The target is a carboxypeptidase regulatory-like domain-containing protein from Planctomycetia, or possibly one domain of it. Its site consists mostly of strands and neighbouring loops, and the design facing it is a helical minibinder of 76 residues.

Target sequence: MNRSWIPTRRHSCFGLLLLAAIASTVGCGDNRRQGIEGTVTFDGQPVPNGNISFIPQGDARGPTAGAVIKDGRFTIDRARGTFTGTFRVEIVAARETAETVADPVTGERVSLREQYIPAKYNVQSELTAEIEAGGSNRLKYELTSK

Starting binder: SLSPEERARITREPFRRLLETIRRRRENGDPGKDELETAAGQFVQSSPAPINNDRLIRFLERLPPEEFEALLDAVQ

This is the structural model for those sequences.
Amino acid sequence: MNRSWIPTRRHSCFGLLLLAAIASTVGCGDNRRQGIEGTVTFDGQPVPNGNISFIPQGDARGPTAGAVIKDGRFTIDRARGTFTGTFRVEIVAARETAETVADPVTGERVSLREQYIPAKYNVQSELTAEIEAGGSNRLKYELTSK
Amino acid sequence: SLSPEERARITREPFRRLLETIRRRRENGDPGKDELETAAGQFVQSSPAPINNDRLIRFLERLPPEEFEALLDAVQ
């Protein structure tokens, strides 16, 4: 009888199969997602700190995505991005004022902030984006106070 | 330059959306954490007070259902 039937080393094959399955599921993201990046200025100046959101509009499906705006720039990695299509874009930002209040818990003085981006760029947004598969989704928003 | 009414709307609407996002998560677990953090970021960055994003989310997610619904009704 052939002694080559001894499967004493099959635990290695079992381990390889489990590793392959784990590796397959670990990378399981929605590959329909698209990365997005771009810039935001207000009256010609980079928005130093803010937030941008991309909300599905019309035929677009899938998640809302967004990012912090820092020094007039934002980046949404592909893993956290939108699907393709047309999106409503909403941009908000606040700046520190000279006014301060006491933190009700700590008593420390904190600066009040003032939202300065007009409603037409957020709650009544006129901004859109077209997000495409495999393309460079590099956007530029030049906002004005008027 | 923005009117007080416009500023209030710009802050209130993101807050309302944040609460709606949390309500949907309570019902079916969607949307995911990234969308929740995006909604919170829109409110935090529109707010006159400095707010910690993670503490805000944790506080709102832990509200009892009656208190949560009362808060949501109040921001309509």

Structures and outcomes alike are computed rather than measured, with each effect found by comparing predicted interfaces. Every replacement is made in the binder, and each trial starts from the running best.

## Trial 1

Problem: What does T11F/Q42M do to the starting design?

Solution: The pair scores above the start and becomes the running best. In the binder's second helix, Q42 hydrogen bonds to target S53 and the backbone of E90. M42 gives up those bonds but packs more widely, against target N51, I52, S53, E90 and V92. A flexible, nonpolar side chain plausibly suits this strand surface. Position 11, in the first helix, has no steady contact either way, though its share is not isolated.

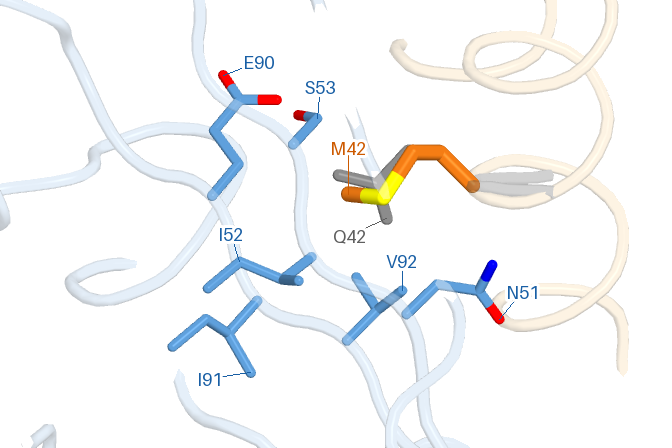
Q42M beside target N51, I52, S53, E90, I91 and V92, with the old side chain gray, the new one orange and target residues blue. Only one of the repeated predictions is pictured each time, with dashes for its possible hydrogen bonds; the text follows the consensus of the predictions, so the two can differ.

## Trial 2

Problem: How does E13V, in the first helix, fare?

Solution: It scores about level with the running best and is not kept. Glutamate and valine both pack against target V123, so this contact appears not to need a charge.

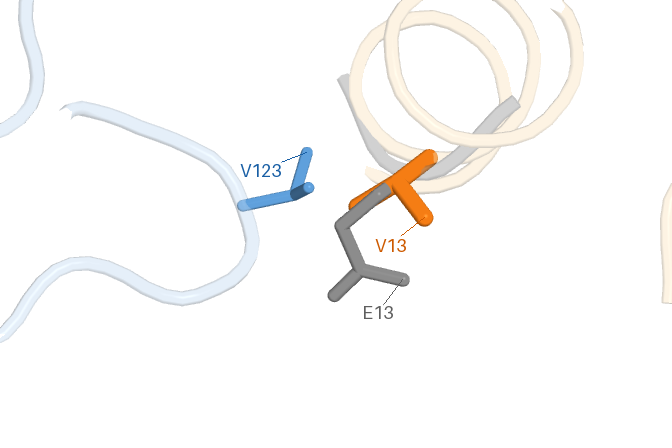
E13V beside target V123.

## Trial 3

Problem: What follows from A49L/N53R?

Solution: The modelled interface improves, and both replacements are carried forward. In the loop after the second helix, A49 has no steady contact, whereas L49 grazes target V101, L112 and R113. Position 53, in the third helix, makes no lasting contact before or after. Elsewhere, binder D34 gains a salt bridge to target R80. These modest changes do not show which replacement matters.

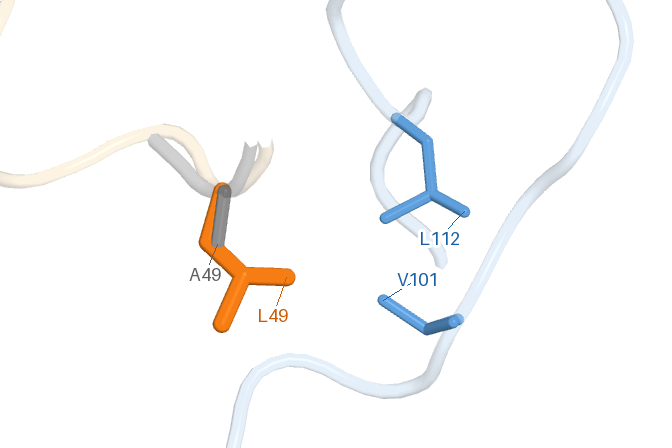
A49L beside target V101 and L112.

## Trial 4

Problem: What is the effect of V44W, in the second helix?

Solution: It scores below the running best and is dropped. Position 44 keeps its backbone hydrogen bond to target R113, and the tryptophan adds packing there, but binder I10 loses contact with target V123. The bulky ring may disturb the fit elsewhere.

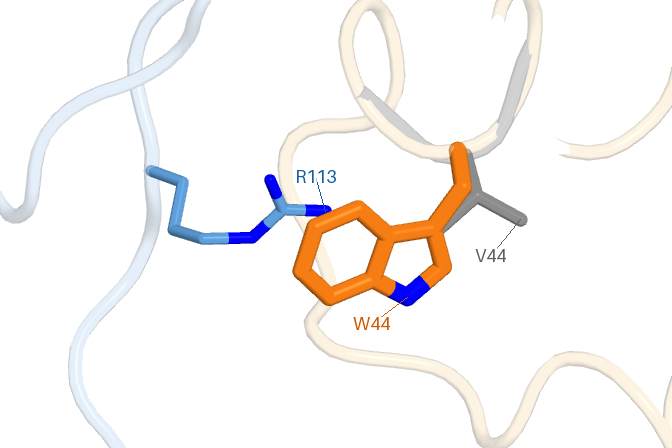
V44W beside target R113.

## Trial 5

Problem: How does M42Q/Q45N compare?

Solution: The modelled interface deteriorates sharply, and the pair is discarded. Q42 regains hydrogen bonds but lacks methionine's packing on target I52, E90 and V92. One helical turn along, Q45 bonds to target N51, R113 and the backbone of A94. The shorter N45 makes none of these bonds and packs only on G50 and V92. Binder T38, V44 and S47 also lose hydrogen bonds. Reach probably matters here, although the two effects cannot be separated.

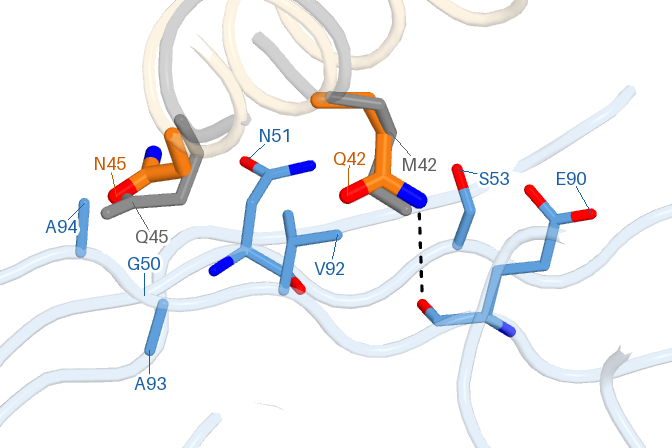
M42Q/Q45N beside target G50, N51, S53, E90, V92, A93 and A94.

## Trial 6

Problem: What happens with E35K/M42I, both in the second helix?

Solution: This design scores far below the running best and is set aside. E35 packs on target P63 and T64, while K35 shifts to T64 and A65 and brings its positive charge near target R33. The branched I42 retains only target N51 and V92 from methionine's patch. Binder T38, V44 and Q45 lose hydrogen bonds too. Charge repulsion, poorer packing or both could be responsible.

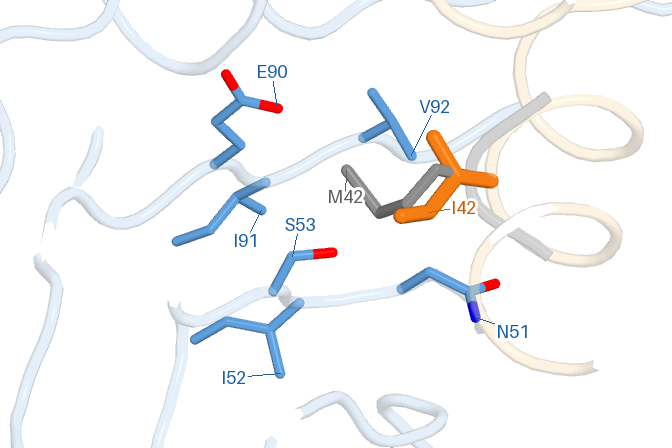
M42I beside target N51, I52, S53, E90, I91 and V92.

## Trial 7

Problem: What does A8Q do in the first helix?

Solution: The modelled interface holds about steady, and A8 stays. Neither side chain has a stable contact with the target. The salt bridge from binder D34 to target R80 disappears, which suggests that it contributes little.

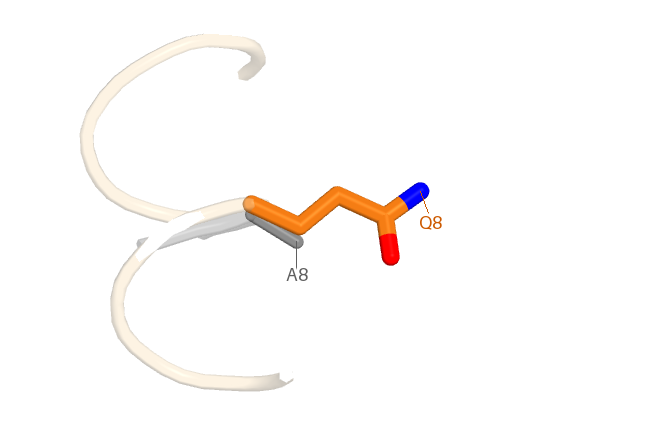
A8Q, with no target residue close enough to be drawn.

## Trial 8

Problem: How does E35D fare?

Solution: The modelled interface deteriorates, so E35 remains. Aspartate keeps the charge and the packing on target P63 and T64, and it hydrogen bonds to the T64 backbone. Binder T38 even gains packing. The contacts do not explain the decline, though glutamate's extra length may fit this target loop more comfortably.

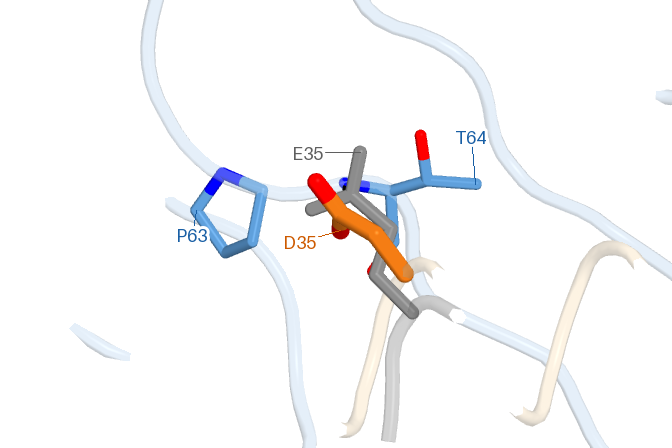
E35D beside target P63 and T64.

## Trial 9

Problem: What comes of E6M/R9T, in the first helix?

Solution: The pair scores much the same as the running best and is not adopted. E6 only brushes target A119, whereas M6 packs on A119 and Q124. T9 settles against target V123, replacing arginine's faint contacts with A119, V123 and Q124. Closer packing at this edge brings no net gain.

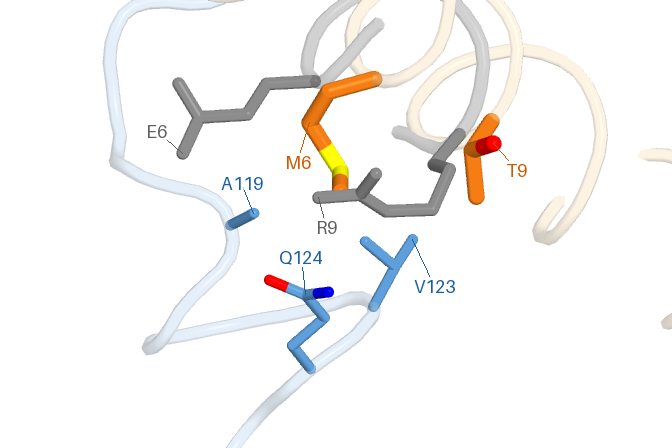
E6M/R9T beside target A119, V123 and Q124.

## Trial 10

Problem: What is the outcome of E35K/M42L?

Solution: It scores far below the running best and is dropped. The prediction finds no reliable placement for the binder, so no new contacts can be compared with those of E35 and M42. E35K also features in trial 6, making it a suspect, but both trials remove methionine as well.

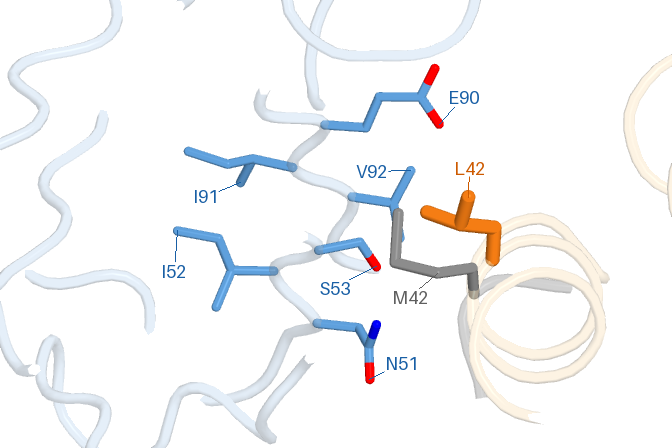
M42L beside target N51, I52, S53, E90, I91 and V92.

## Trial 11

Problem: How does R17K, in the first helix, compare?

Solution: The modelled interface is essentially unchanged, and R17 stays. Like arginine, lysine forms a salt bridge with target E90 while lying near the positive target R88. Either long, basic side chain seems to serve. Binder D34 again loses its bridge to target R80 without evident cost.

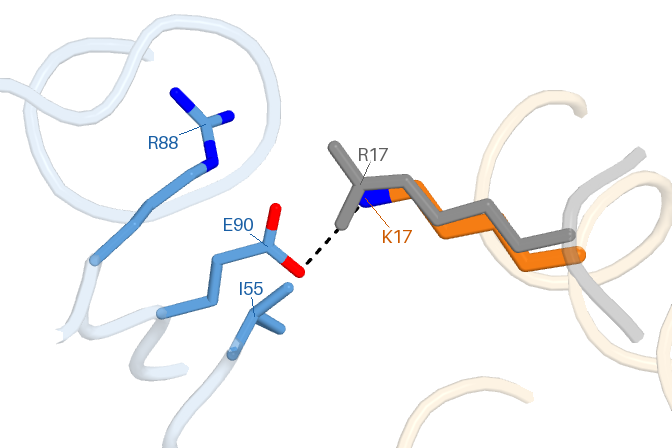
R17K beside target I55, R88 and E90.

## Trial 12

Problem: What does L2E/R17Y do?

Solution: The modelled interface deteriorates greatly, and neither replacement is kept. Near the binder's N-terminus, L2 packs on target Y116 and P118, while E2 lies against A119 instead. Y17 cannot form the salt bridge to target E90 and merely skims T64. The binder shifts on the target, and its I10 and E13 lose packing. Losing either the nonpolar contact or the charge pair could unsettle the first helix.

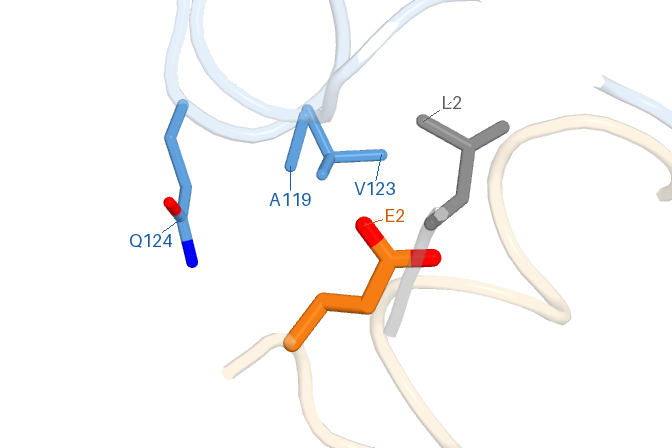
L2E beside target A119, V123 and Q124, with the old binder laid onto the new pose.

## Trial 13

Problem: What is the effect of R17E?

Solution: On its own, it scores far below the running best and is rejected. E17 has no steady target contact, so the bridge to target E90 is gone, and binder T38 loses its bond to the backbone of target G66. A negative charge would relieve any repulsion from target R88, but it would also repel E90. Given lysine's result, pairing with E90 appears to matter more.

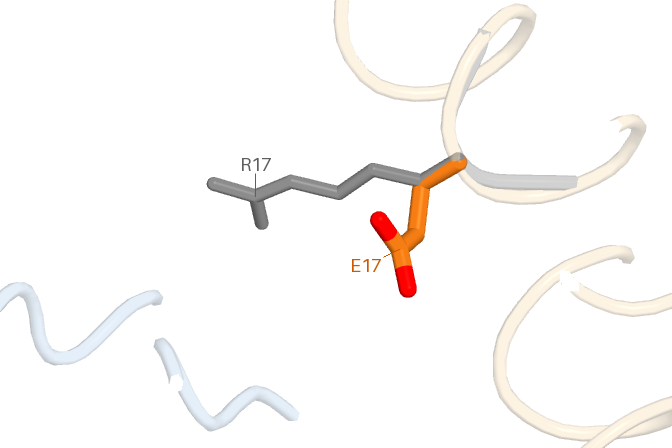
R17E, with the old binder laid onto the new pose and no target residue close enough to be drawn.

## Trial 14

Problem: What follows from Q45R?

Solution: It scores about even with the running best, which keeps Q45. Arginine preserves the hydrogen bond to target N51 and extends the packing to N49 and A94. However, it loses glutamine's bonds to target R113 and A94 and puts a like charge near R113. Binder S47 also loses its bond to that residue. The gains and losses may cancel.

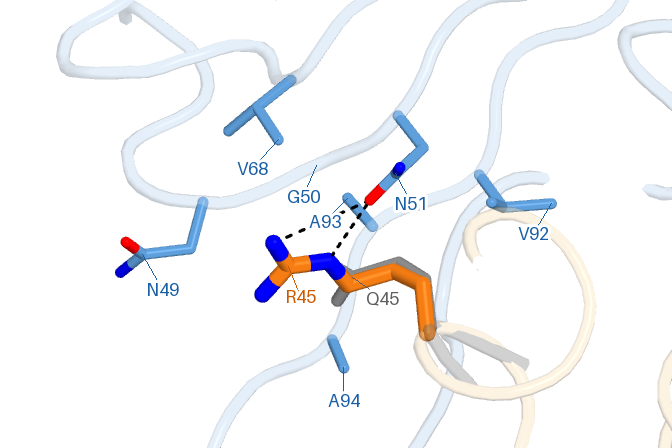
Q45R beside target N49, G50, N51, V68, V92, A93 and A94.

## Trial 15

Problem: How does R9E/T38V fare?

Solution: The modelled interface hardly changes, and the pair is not carried forward. E9 packs on target V123 and bonds to Q124, where arginine makes only light contact. In the second helix, V38 trades threonine's hydrogen bond to the backbone of target G66 for packing on A65 and G66. That bond seems dispensable with a similarly sized side chain, unless E9 compensates.

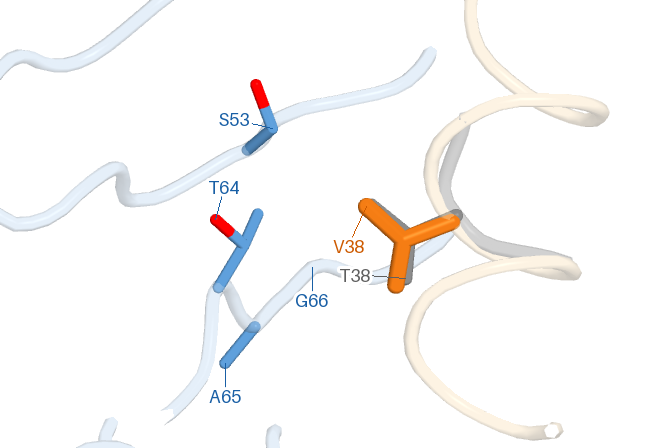
T38V beside target S53, T64, A65 and G66.

## Trial 16

Problem: What happens with T38Q/G41L, in the second helix?

Solution: The design scores far below the running best and is discarded. Q38 still packs on target G66 but loses the hydrogen bond. L41, like glycine, scarcely contacts target N51. Meanwhile, binder M42 loses target I52, and binder Q45 loses its bond to N51. The added bulk may hold the helix away from the strands, though neither replacement is tested alone.

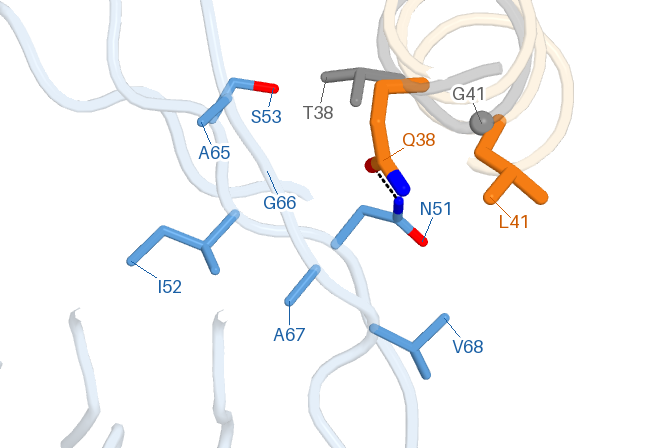
T38Q/G41L beside target N51, I52, S53, A65, G66, A67 and V68.

## Trial 17

Problem: What does P14L do in the first helix?

Solution: The modelled interface improves, and L14 joins the running best. Proline only grazes target V123, whereas leucine packs against it. Binder L2 and R7 gain packing on target I117 and E114, respectively, while binder I10 loses target Q115. Leucine offers more nonpolar surface and restores the backbone NH that proline lacks, so both packing and helix regularity may benefit.

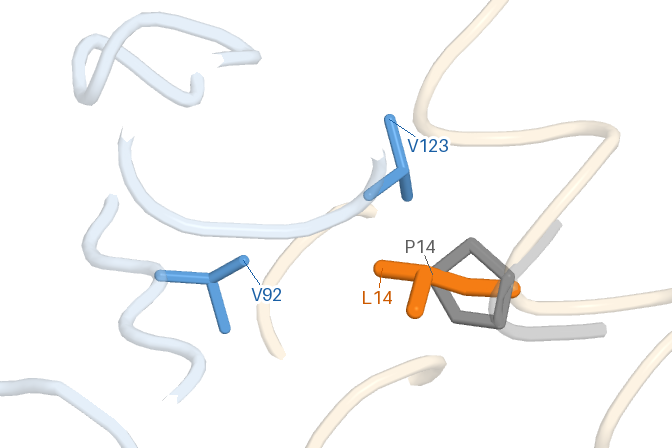
P14L beside target V92 and V123.

## The resulting design

The overall best carries T11F/P14L/Q42M/A49L/N53R. It scores far above the start, and its interface is predicted with confidence, although real binding remains unknown.

Final binder: SLSPEERARIFRELFRRLLETIRRRRENGDPGKDELETAAGMFVQSSPLPINRDRLIRFLERLPPEEFEALLDAVQ

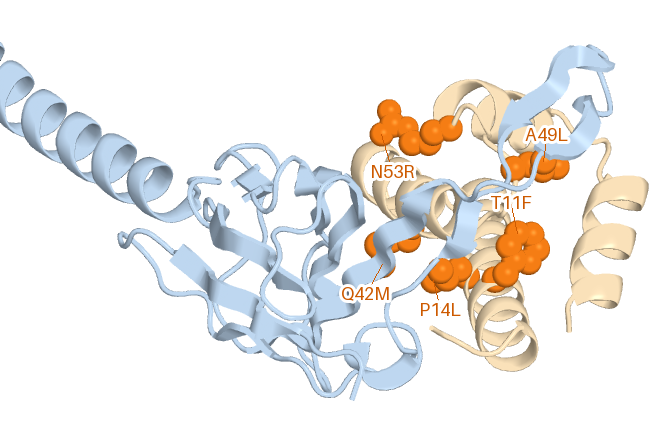
The whole final complex, with the target pale blue, the binder pale orange and side chains that differ from the start as orange spheres.

## What this target wants

Along the binder's second helix, the predictions favor methionine at 42, spread across target N51, I52, S53, E90 and V92. They also favor a long polar side chain, glutamine or arginine, at 45, and glutamate at 35 against target P63 and T64. Small residues appear to suit 38 and 41. In the following loop, the backbone of 47 and 48 bonds to target R113.

Along the first helix, they favor arginine or lysine at 17 to pair with target E90, and leucine at 14 against V123. Nonpolar binder L2 and I10 cover the target stretch from Y116 to V123. Positions 6, 8, 9 and 13 tolerate the replacements tried.

The predictions argue against glutamate at 17, aspartate at 35 and tryptophan at 44. They also disfavor lysine at 35, other residues tried at 42, asparagine at 45, added bulk at 38 and 41, and L2E/R17Y, although these are judged only in pairs.